The target is a putative pterin-4-alpha-carbinolamine dehydratase.

Target sequence: MTDKKNLLKKKCVPCEDKNIKPLGRADAQDYLDEIPGWALDQDAKKISKEFKFQDFIGAINFVERVADIAEEEGHHPDIHIHYNKVLLELTTHAIGGLSENDFIMAAKIDAYN

Starting minibinder sequence: MNLSDLSSEYEYNFIFKAVDPKGESGIIIINAPFLTKKYLKLMKRLIKKASKNAKYYELTVSRKKKKKQ

In silico complex, binder last:
Amino acid sequence: MTDKKNLLKKKCVPCEDKNIKPLGRADAQDYLDEIPGWALDQDAKKISKEFKFQDFIGAINFVERVADIAEEEGHHPDIHIHYNKVLLELTTHAIGGLSENDFIMAAKIDAYN
Amino acid sequence: MNLSDLSSEYEYNFIFKAVDPKGESGIIIINAPFLTKKYLKLMKRLIKKASKNAKYYELTVSRKKKKKQ
Repeated sequence: MTDKKNLLKKKCVPCEDKNIKPLGRADAQDYLDEIPGWALDQDAKKISKEFKFQDFIGAINFVERVADIAEEEGHHPDIHIHYNKVLLELTTHAIGGLSENDFIMAAKIDAYN
Repeated sequence: MNLSDLSSEYEYNFIFKAVDPKGESGIIIINAPFLTKKYLKLMKRLIKKASKNAKYYELTVSRKKKKKQ
């Protein structure tokens, strides 16, 4: 079992500066167990979660908070807004898969929601 | 884009991509099944926030004719 606890205390780091390789499925699943409600895609290259709000105003306000977190961390989700629903997708494009940054972002987004 | 050209006959997707000075990018896709001045104002506010530190950004608008009932 890897020590993936305390994701909220961690800081995202640039992956190209560290020569980071994509996480394998098993390691990604271990991280995923720490962030309930996020789903791993079939290729283990992306995680996603849908958030639902009362209306468009609520969805936009949430996405603005996500943008604040992304700016602080330097790591950005892909954001899909369908009126009152927000789908967040996290992946690390620089490595073509998942990094610890994706799970740090997910944990911090959940903590704000 | 000119928002006064939008039509109620279409559903619109707004694709906003911002690239920061380090080359990291993120996208925001907004499906707008109906548009009001209030919703447009909120979308503009979000885009302004998301582009604040961007090196550049792109806004692409695509549309799809609404389904028949």

All structures and binding outcomes described here are computed, and none has been measured experimentally.

## Variant 1: G26F

The G26F variant is predicted to bind far more tightly than the starting design. In the binder's second strand, glycine only grazes target H76, P77 and D78, whereas phenylalanine rests against H76, probably covering surface that glycine leaves open. Nearby, binder E24 gains hydrogen bonds to the backbone of target H93 and A94, although binder R45 loses one to target N61. This variant becomes the running best.

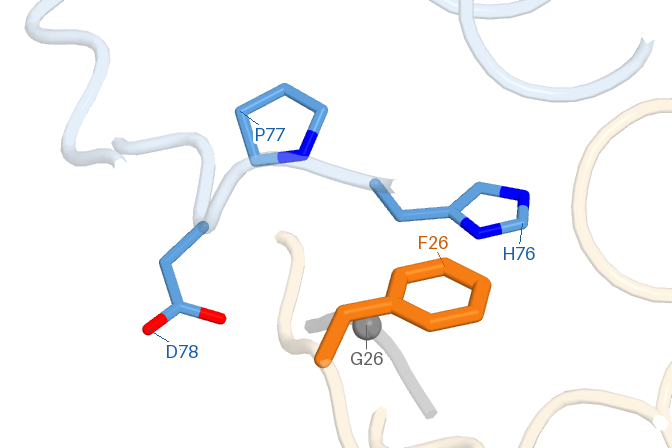
G26F with target H76, P77 and D78, showing the old side chain in gray, the new one in orange and target residues in blue. Dashes in these pictures mark polar contacts in a single prediction; the text counts only contacts that most of the models share.

## Variant 2: I29R

With I29R, predicted binding comes out about equal to that of the running best. Both residues form backbone hydrogen bonds with target I79 and I81, a strand pairing that apparently tolerates a long, charged side chain here. Binder I27 loses its packing against target D78, and the mutation is not kept.

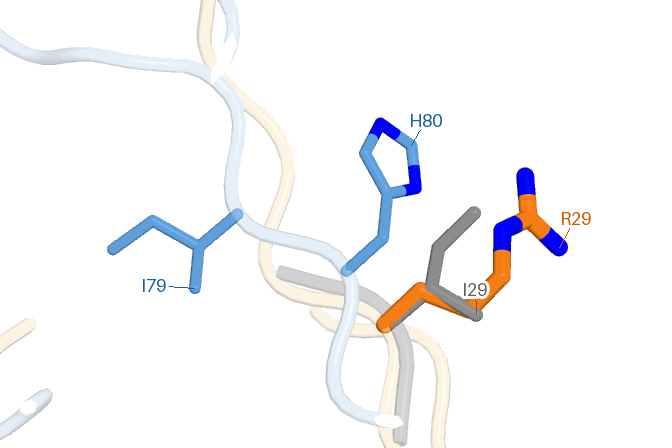
I29R with target I79 and H80.

## Variant 3: E24R

With E24R installed, the design is expected to be an inferior binder. Glutamate lies against target H93 and A94 and hydrogen-bonds to their backbone. Arginine instead forms a salt bridge with target E16 and a hydrogen bond to the backbone of target G74, which seem not to repay the lost loop contacts. The binder retains E24.

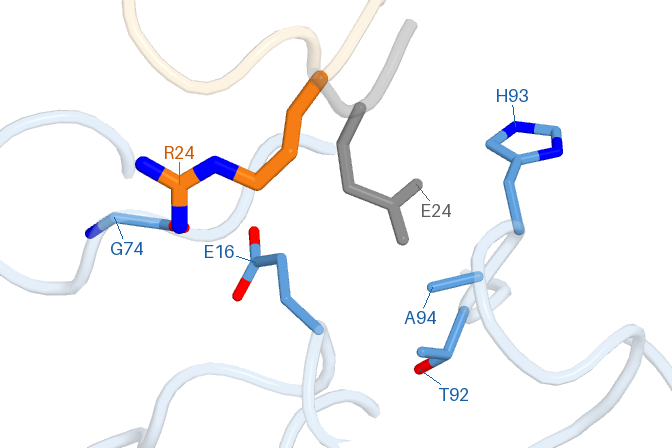
E24R with target E16, G74, T92, H93 and A94.

## Variant 4: K49E

Introduced into the running best, K49E produces a large loss in computed binding. Lysine, in the binder's second helix, lies along target E64, A67 and D68 and forms a salt bridge with D68. Glutamate holds no lasting contact, plausibly because this acidic stretch repels it. Binder E24 also loses contacts with target H93 and A94, and the mutation is dropped.

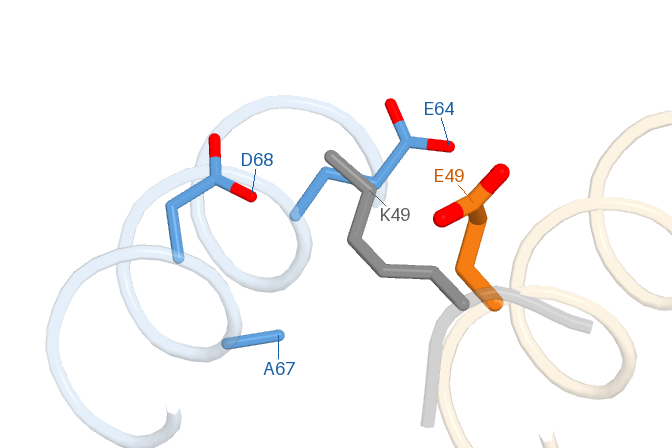
K49E with target E64, A67 and D68.

## Variant 5: Y39D

When Y39D is made, modeled binding goes down. Tyrosine, also in the second helix, sits against target F56 and Y83 and hydrogen-bonds to Y83. Aspartate reaches only F56 and places a charge beside an aromatic surface, which is probably unfavorable. Elsewhere, the helix gains contacts with target I60 and N61, while binder E24 loses its hydrogen bonds to target H93 and A94. Tyrosine stays.

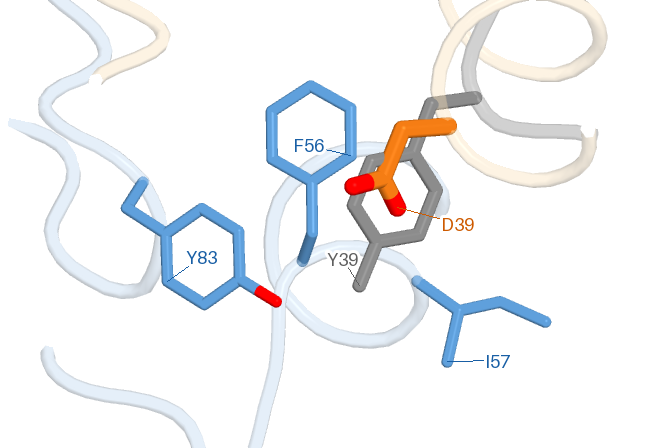
Y39D with target F56, I57 and Y83.

## Variant 6: A32I

Predicted affinity after A32I stands above that of the running best. Alanine makes no persistent contact, but isoleucine extends from the second strand to target F56 and Y83, likely burying more of these rings. Binder L42 and M43 also gain contact with target I60, and binder R45 settles against target E64. G26F/A32I becomes the running best.

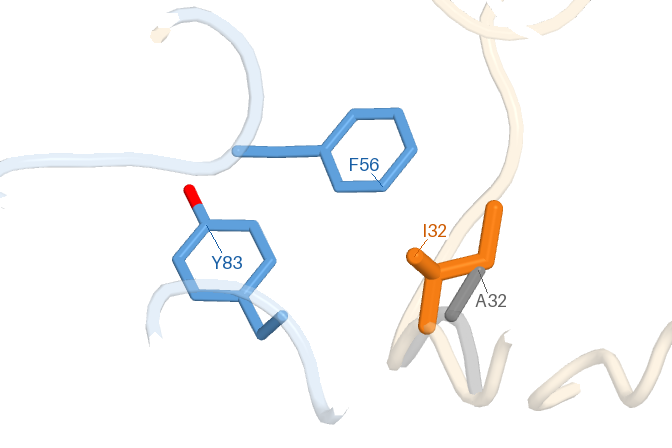
A32I with target F56 and Y83.

## Variant 7: L42F

The L42F variant is predicted to bind about as tightly as the running best. Phenylalanine keeps leucine's contact with target I60 and adds target I57. Binder M43 loses target I60, however, and binder R45 trades packing against target E64 for a hydrogen bond to target N61. These changes may cancel, and leucine is retained.

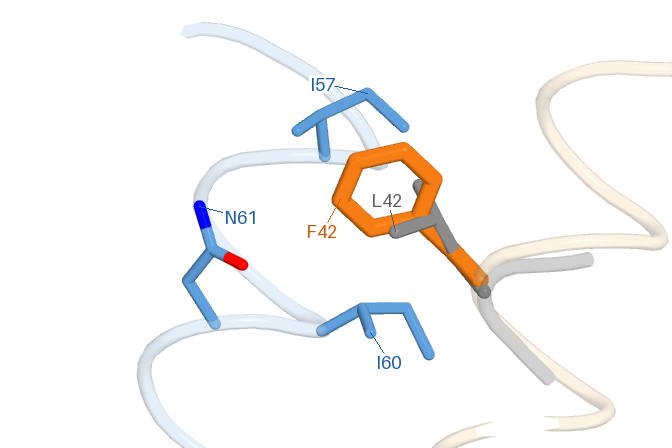
L42F with target I57, I60 and N61.

## Variant 8: I27P

With I27P, computed binding comes out weaker than for the running best. Proline still touches target D78 and pairs with the backbone of target I79, but the hydrogen bond from the binder backbone to D78 disappears, consistent with proline's lack of an amide hydrogen. Binder K22 and E24 also lose hydrogen bonds to target G74 and H93, respectively. The mutation is discarded.

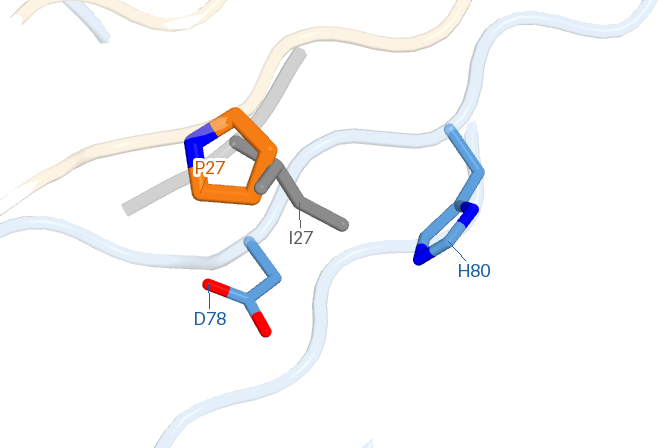
I27P with target D78 and H80.

## Variant 9: I28E

With I28E installed, the design is expected to be a far poorer binder. Isoleucine nestles against target I79 in the middle of the paired strand. The glutamate variant cannot be placed reliably on the target, so its contacts are unknown, but the cost of burying a charge is a plausible cause. Isoleucine stays.

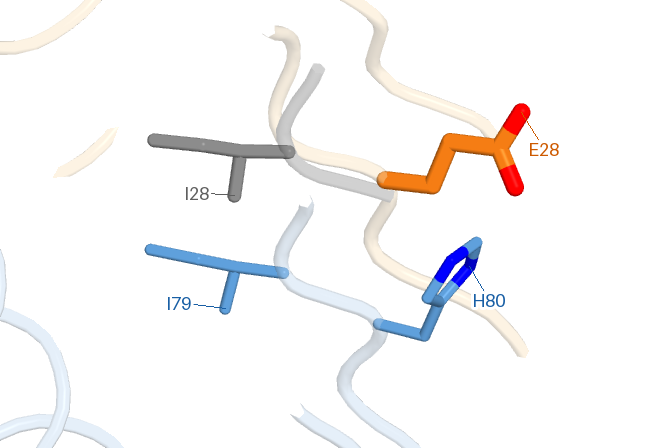
I28E with target I79 and H80.

## Variant 10: I29V

Introduced into the running best, I29V produces no net change in predicted binding. Valine preserves the backbone pairing with target I79 and I81, which seems to be this position's main role, and also touches target H80. Some binder contacts with target H93 and I60 lapse, and the mutation is not carried forward.

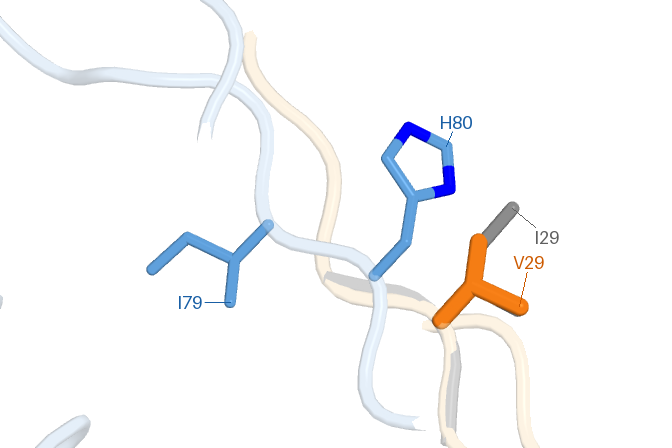
I29V with target I79 and H80.

## Variant 11: I30V

When I30V is made, modeled binding stays essentially unchanged. Valine meets target F56 and I81 as isoleucine does, suggesting that the extra carbon is dispensable. Binder R45 gains a hydrogen bond to target N61, while some contacts with target H93 and I60 are lost. The binder keeps I30.

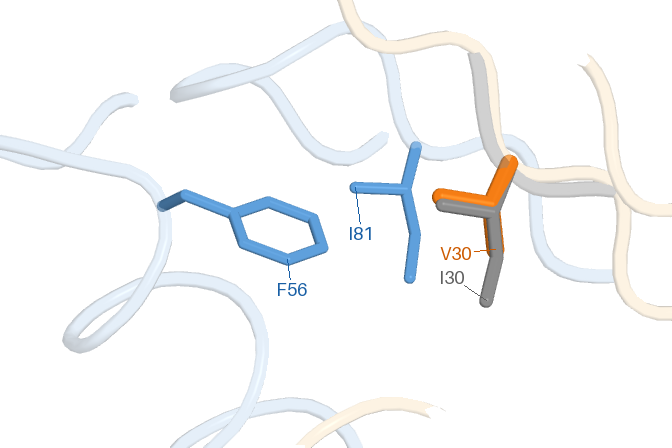
I30V with target F56 and I81.

## Variant 12: I29T

Computed affinity after I29T stands level with that of the running best. Threonine retains the backbone bonds to target I79 and I81 and adds a hydrogen bond to target H80, while the binder helix loses some packing against target I60 and E64. Side-chain identity again appears to matter little here, and isoleucine remains.

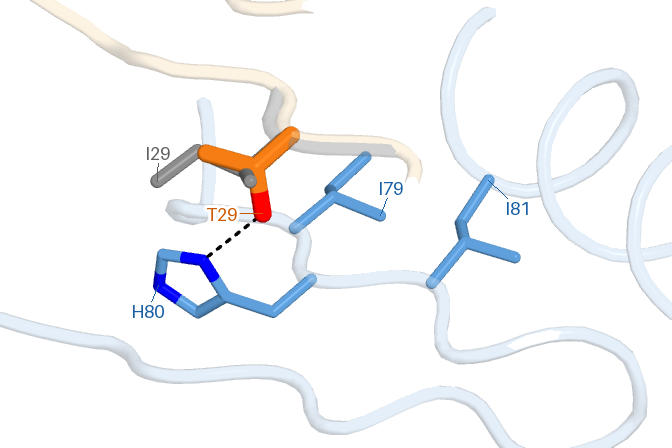
I29T with target I79, H80 and I81.

## Variant 13: Y39A

The Y39A variant is predicted to bind less tightly than the running best. Alanine touches target F56 but gives up both the packing and the hydrogen bond with target Y83, which also loses contact with binder I32 and F34. Because no charge is introduced, poorer coverage of Y83 is the likely cost. The mutation is not kept.

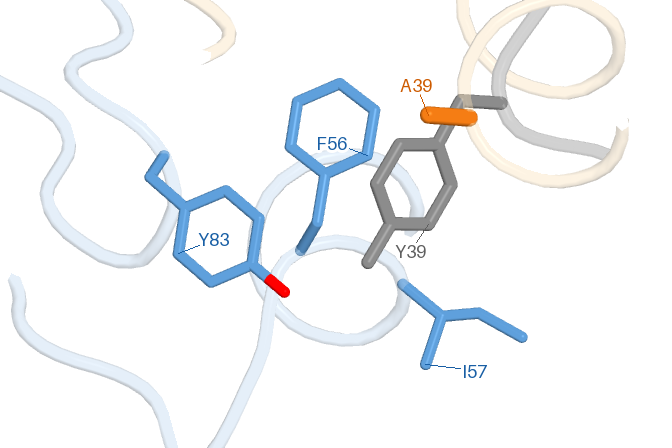
Y39A with target F56, I57 and Y83.

## Variant 14: Y39M

With Y39M, predicted binding comes out about equal to that of the running best. Methionine reaches both target F56 and Y83 without tyrosine's hydrogen bond, while neighboring helix contacts rearrange. Together with the aspartate and alanine variants, this suggests that spanning both rings matters more than that bond. Tyrosine is retained.

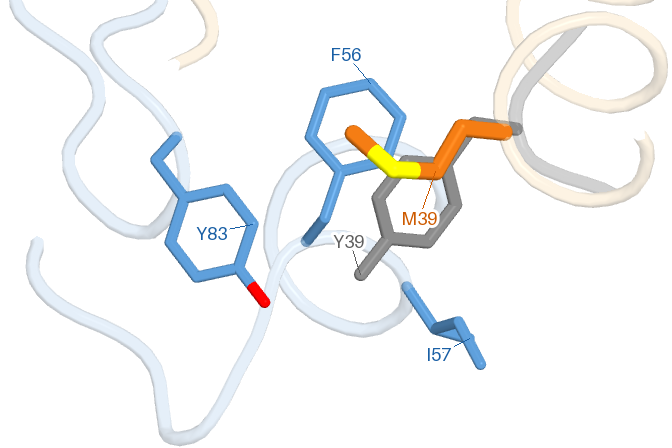
Y39M with target F56, I57 and Y83.

## Variant 15: M43V

With M43V installed, the design is expected to be an equivalent binder. Methionine contacts target F56 and I60, whereas the shorter valine reaches only F56. New contacts from binder L42 to target F56 and from binder R45 to target N61 may compensate. The running best is unchanged.

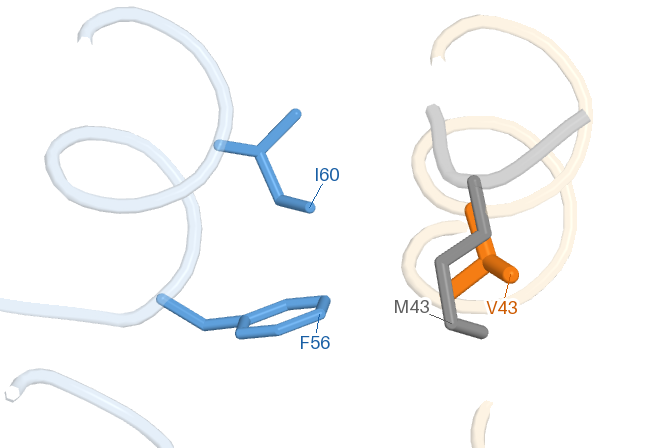
M43V with target F56 and I60.

## Variant 16: F26A

Introduced into the running best, F26A produces a loss in modeled binding. Alanine still touches target H76 but, like glycine, presumably covers less of it than the ring does. Binder K22 loses its hydrogen bond to target G74, and binder E24 leaves target H93 and sits near the like-charged target E16. Phenylalanine stays.

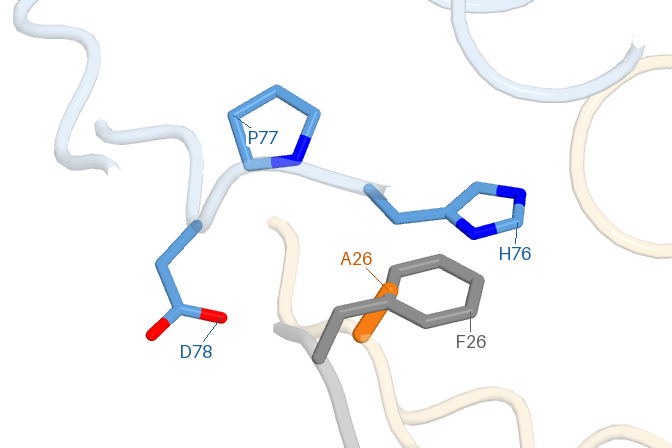
F26A with target H76, P77 and D78.

## Variant 17: N31Y

When N31Y is made, predicted binding holds steady. Both residues pair with the backbone of target I81 and Y83 and lean against target H82, so the larger ring appears to add little. Binder I32 loses contact with target Y83, and the mutation is not adopted.

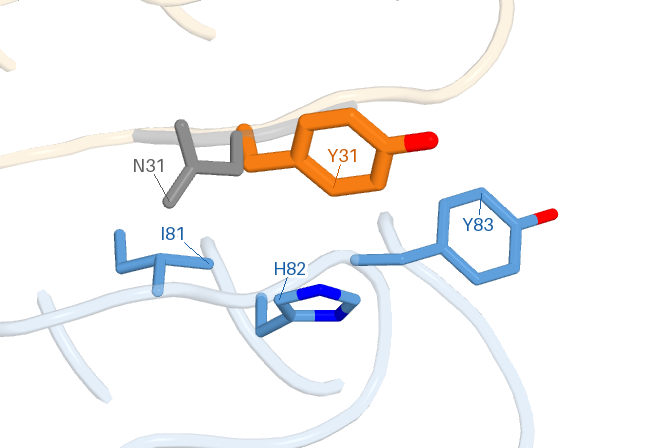
N31Y with target I81, H82 and Y83.

## Variant 18: I27V

Computed affinity after I27V stands level with that of the running best. Valine keeps isoleucine's contacts with target D78 and I79, including the backbone hydrogen bond to D78 that proline loses, which supports a role for that bond. Binder M43 loses contact with target I60, and isoleucine is retained.

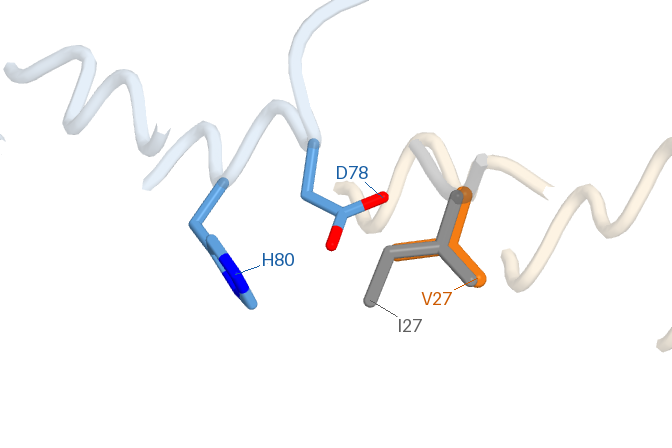
I27V with target D78 and H80.

## Variant 19: D20S

The D20S variant is predicted to bind about as tightly as the running best. Aspartate, in the binder's first strand, only brushes target G74 and H76, and serine only H76. Binder E24 shifts from target H93 to target H75 and H76, and binder K22 loses its hydrogen bond to target G74, apparently an even exchange overall. The mutation is not kept.

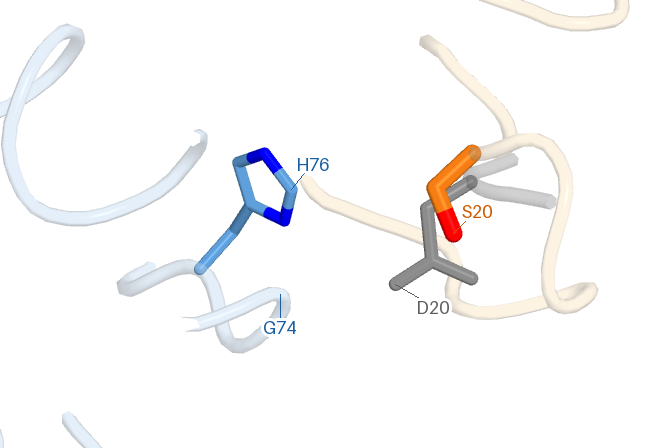
D20S with target G74 and H76.

## Final design and target preferences

The overall best design is G26F/A32I, which is predicted to bind far more tightly than the start, through a confidently modeled interface.

Final sequence: MNLSDLSSEYEYNFIFKAVDPKGESFIIIINIPFLTKKYLKLMKRLIKKASKNAKYYELTVSRKKKKKQ

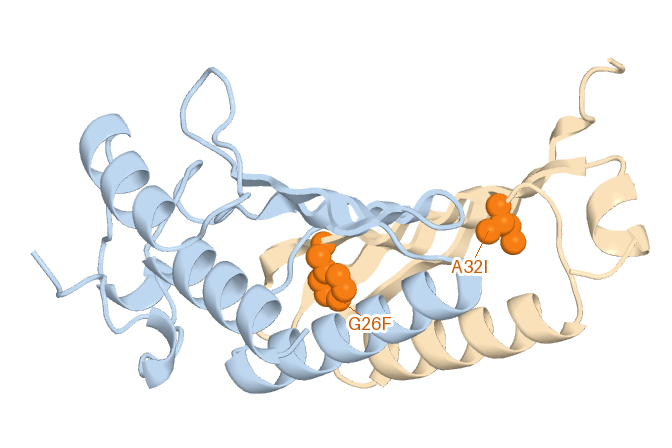
The final complex, with the target in pale blue, the binder in pale orange and the side chains introduced by G26F/A32I as orange spheres.

The predictions favor a binder strand whose backbone, at positions 27, 29 and 31, hydrogen-bonds along target residues 78–83. These binder positions accept the substitutions tried, except proline at 27. The alternating positions favor nonpolar side chains: a large ring at 26 against target H76, isoleucine at 28 against target I79, isoleucine or valine at 30 against target F56 and I81, and isoleucine over alanine at 32 against target F56 and Y83.

On the binder helix, the models prefer a residue at 39 long enough to span target F56 and Y83, such as tyrosine or methionine, and lysine at 49 facing target D68. Binder positions 42 and 43 tolerate the hydrophobic exchanges tried. Back on the binder strand, glutamate is favored over arginine at 24, beside target H93 and A94. The changes most to be avoided are acidic residues at binder positions 28 and 49, which give the largest predicted losses, followed by small side chains at 26 or 39, aspartate at 39 and proline at 27.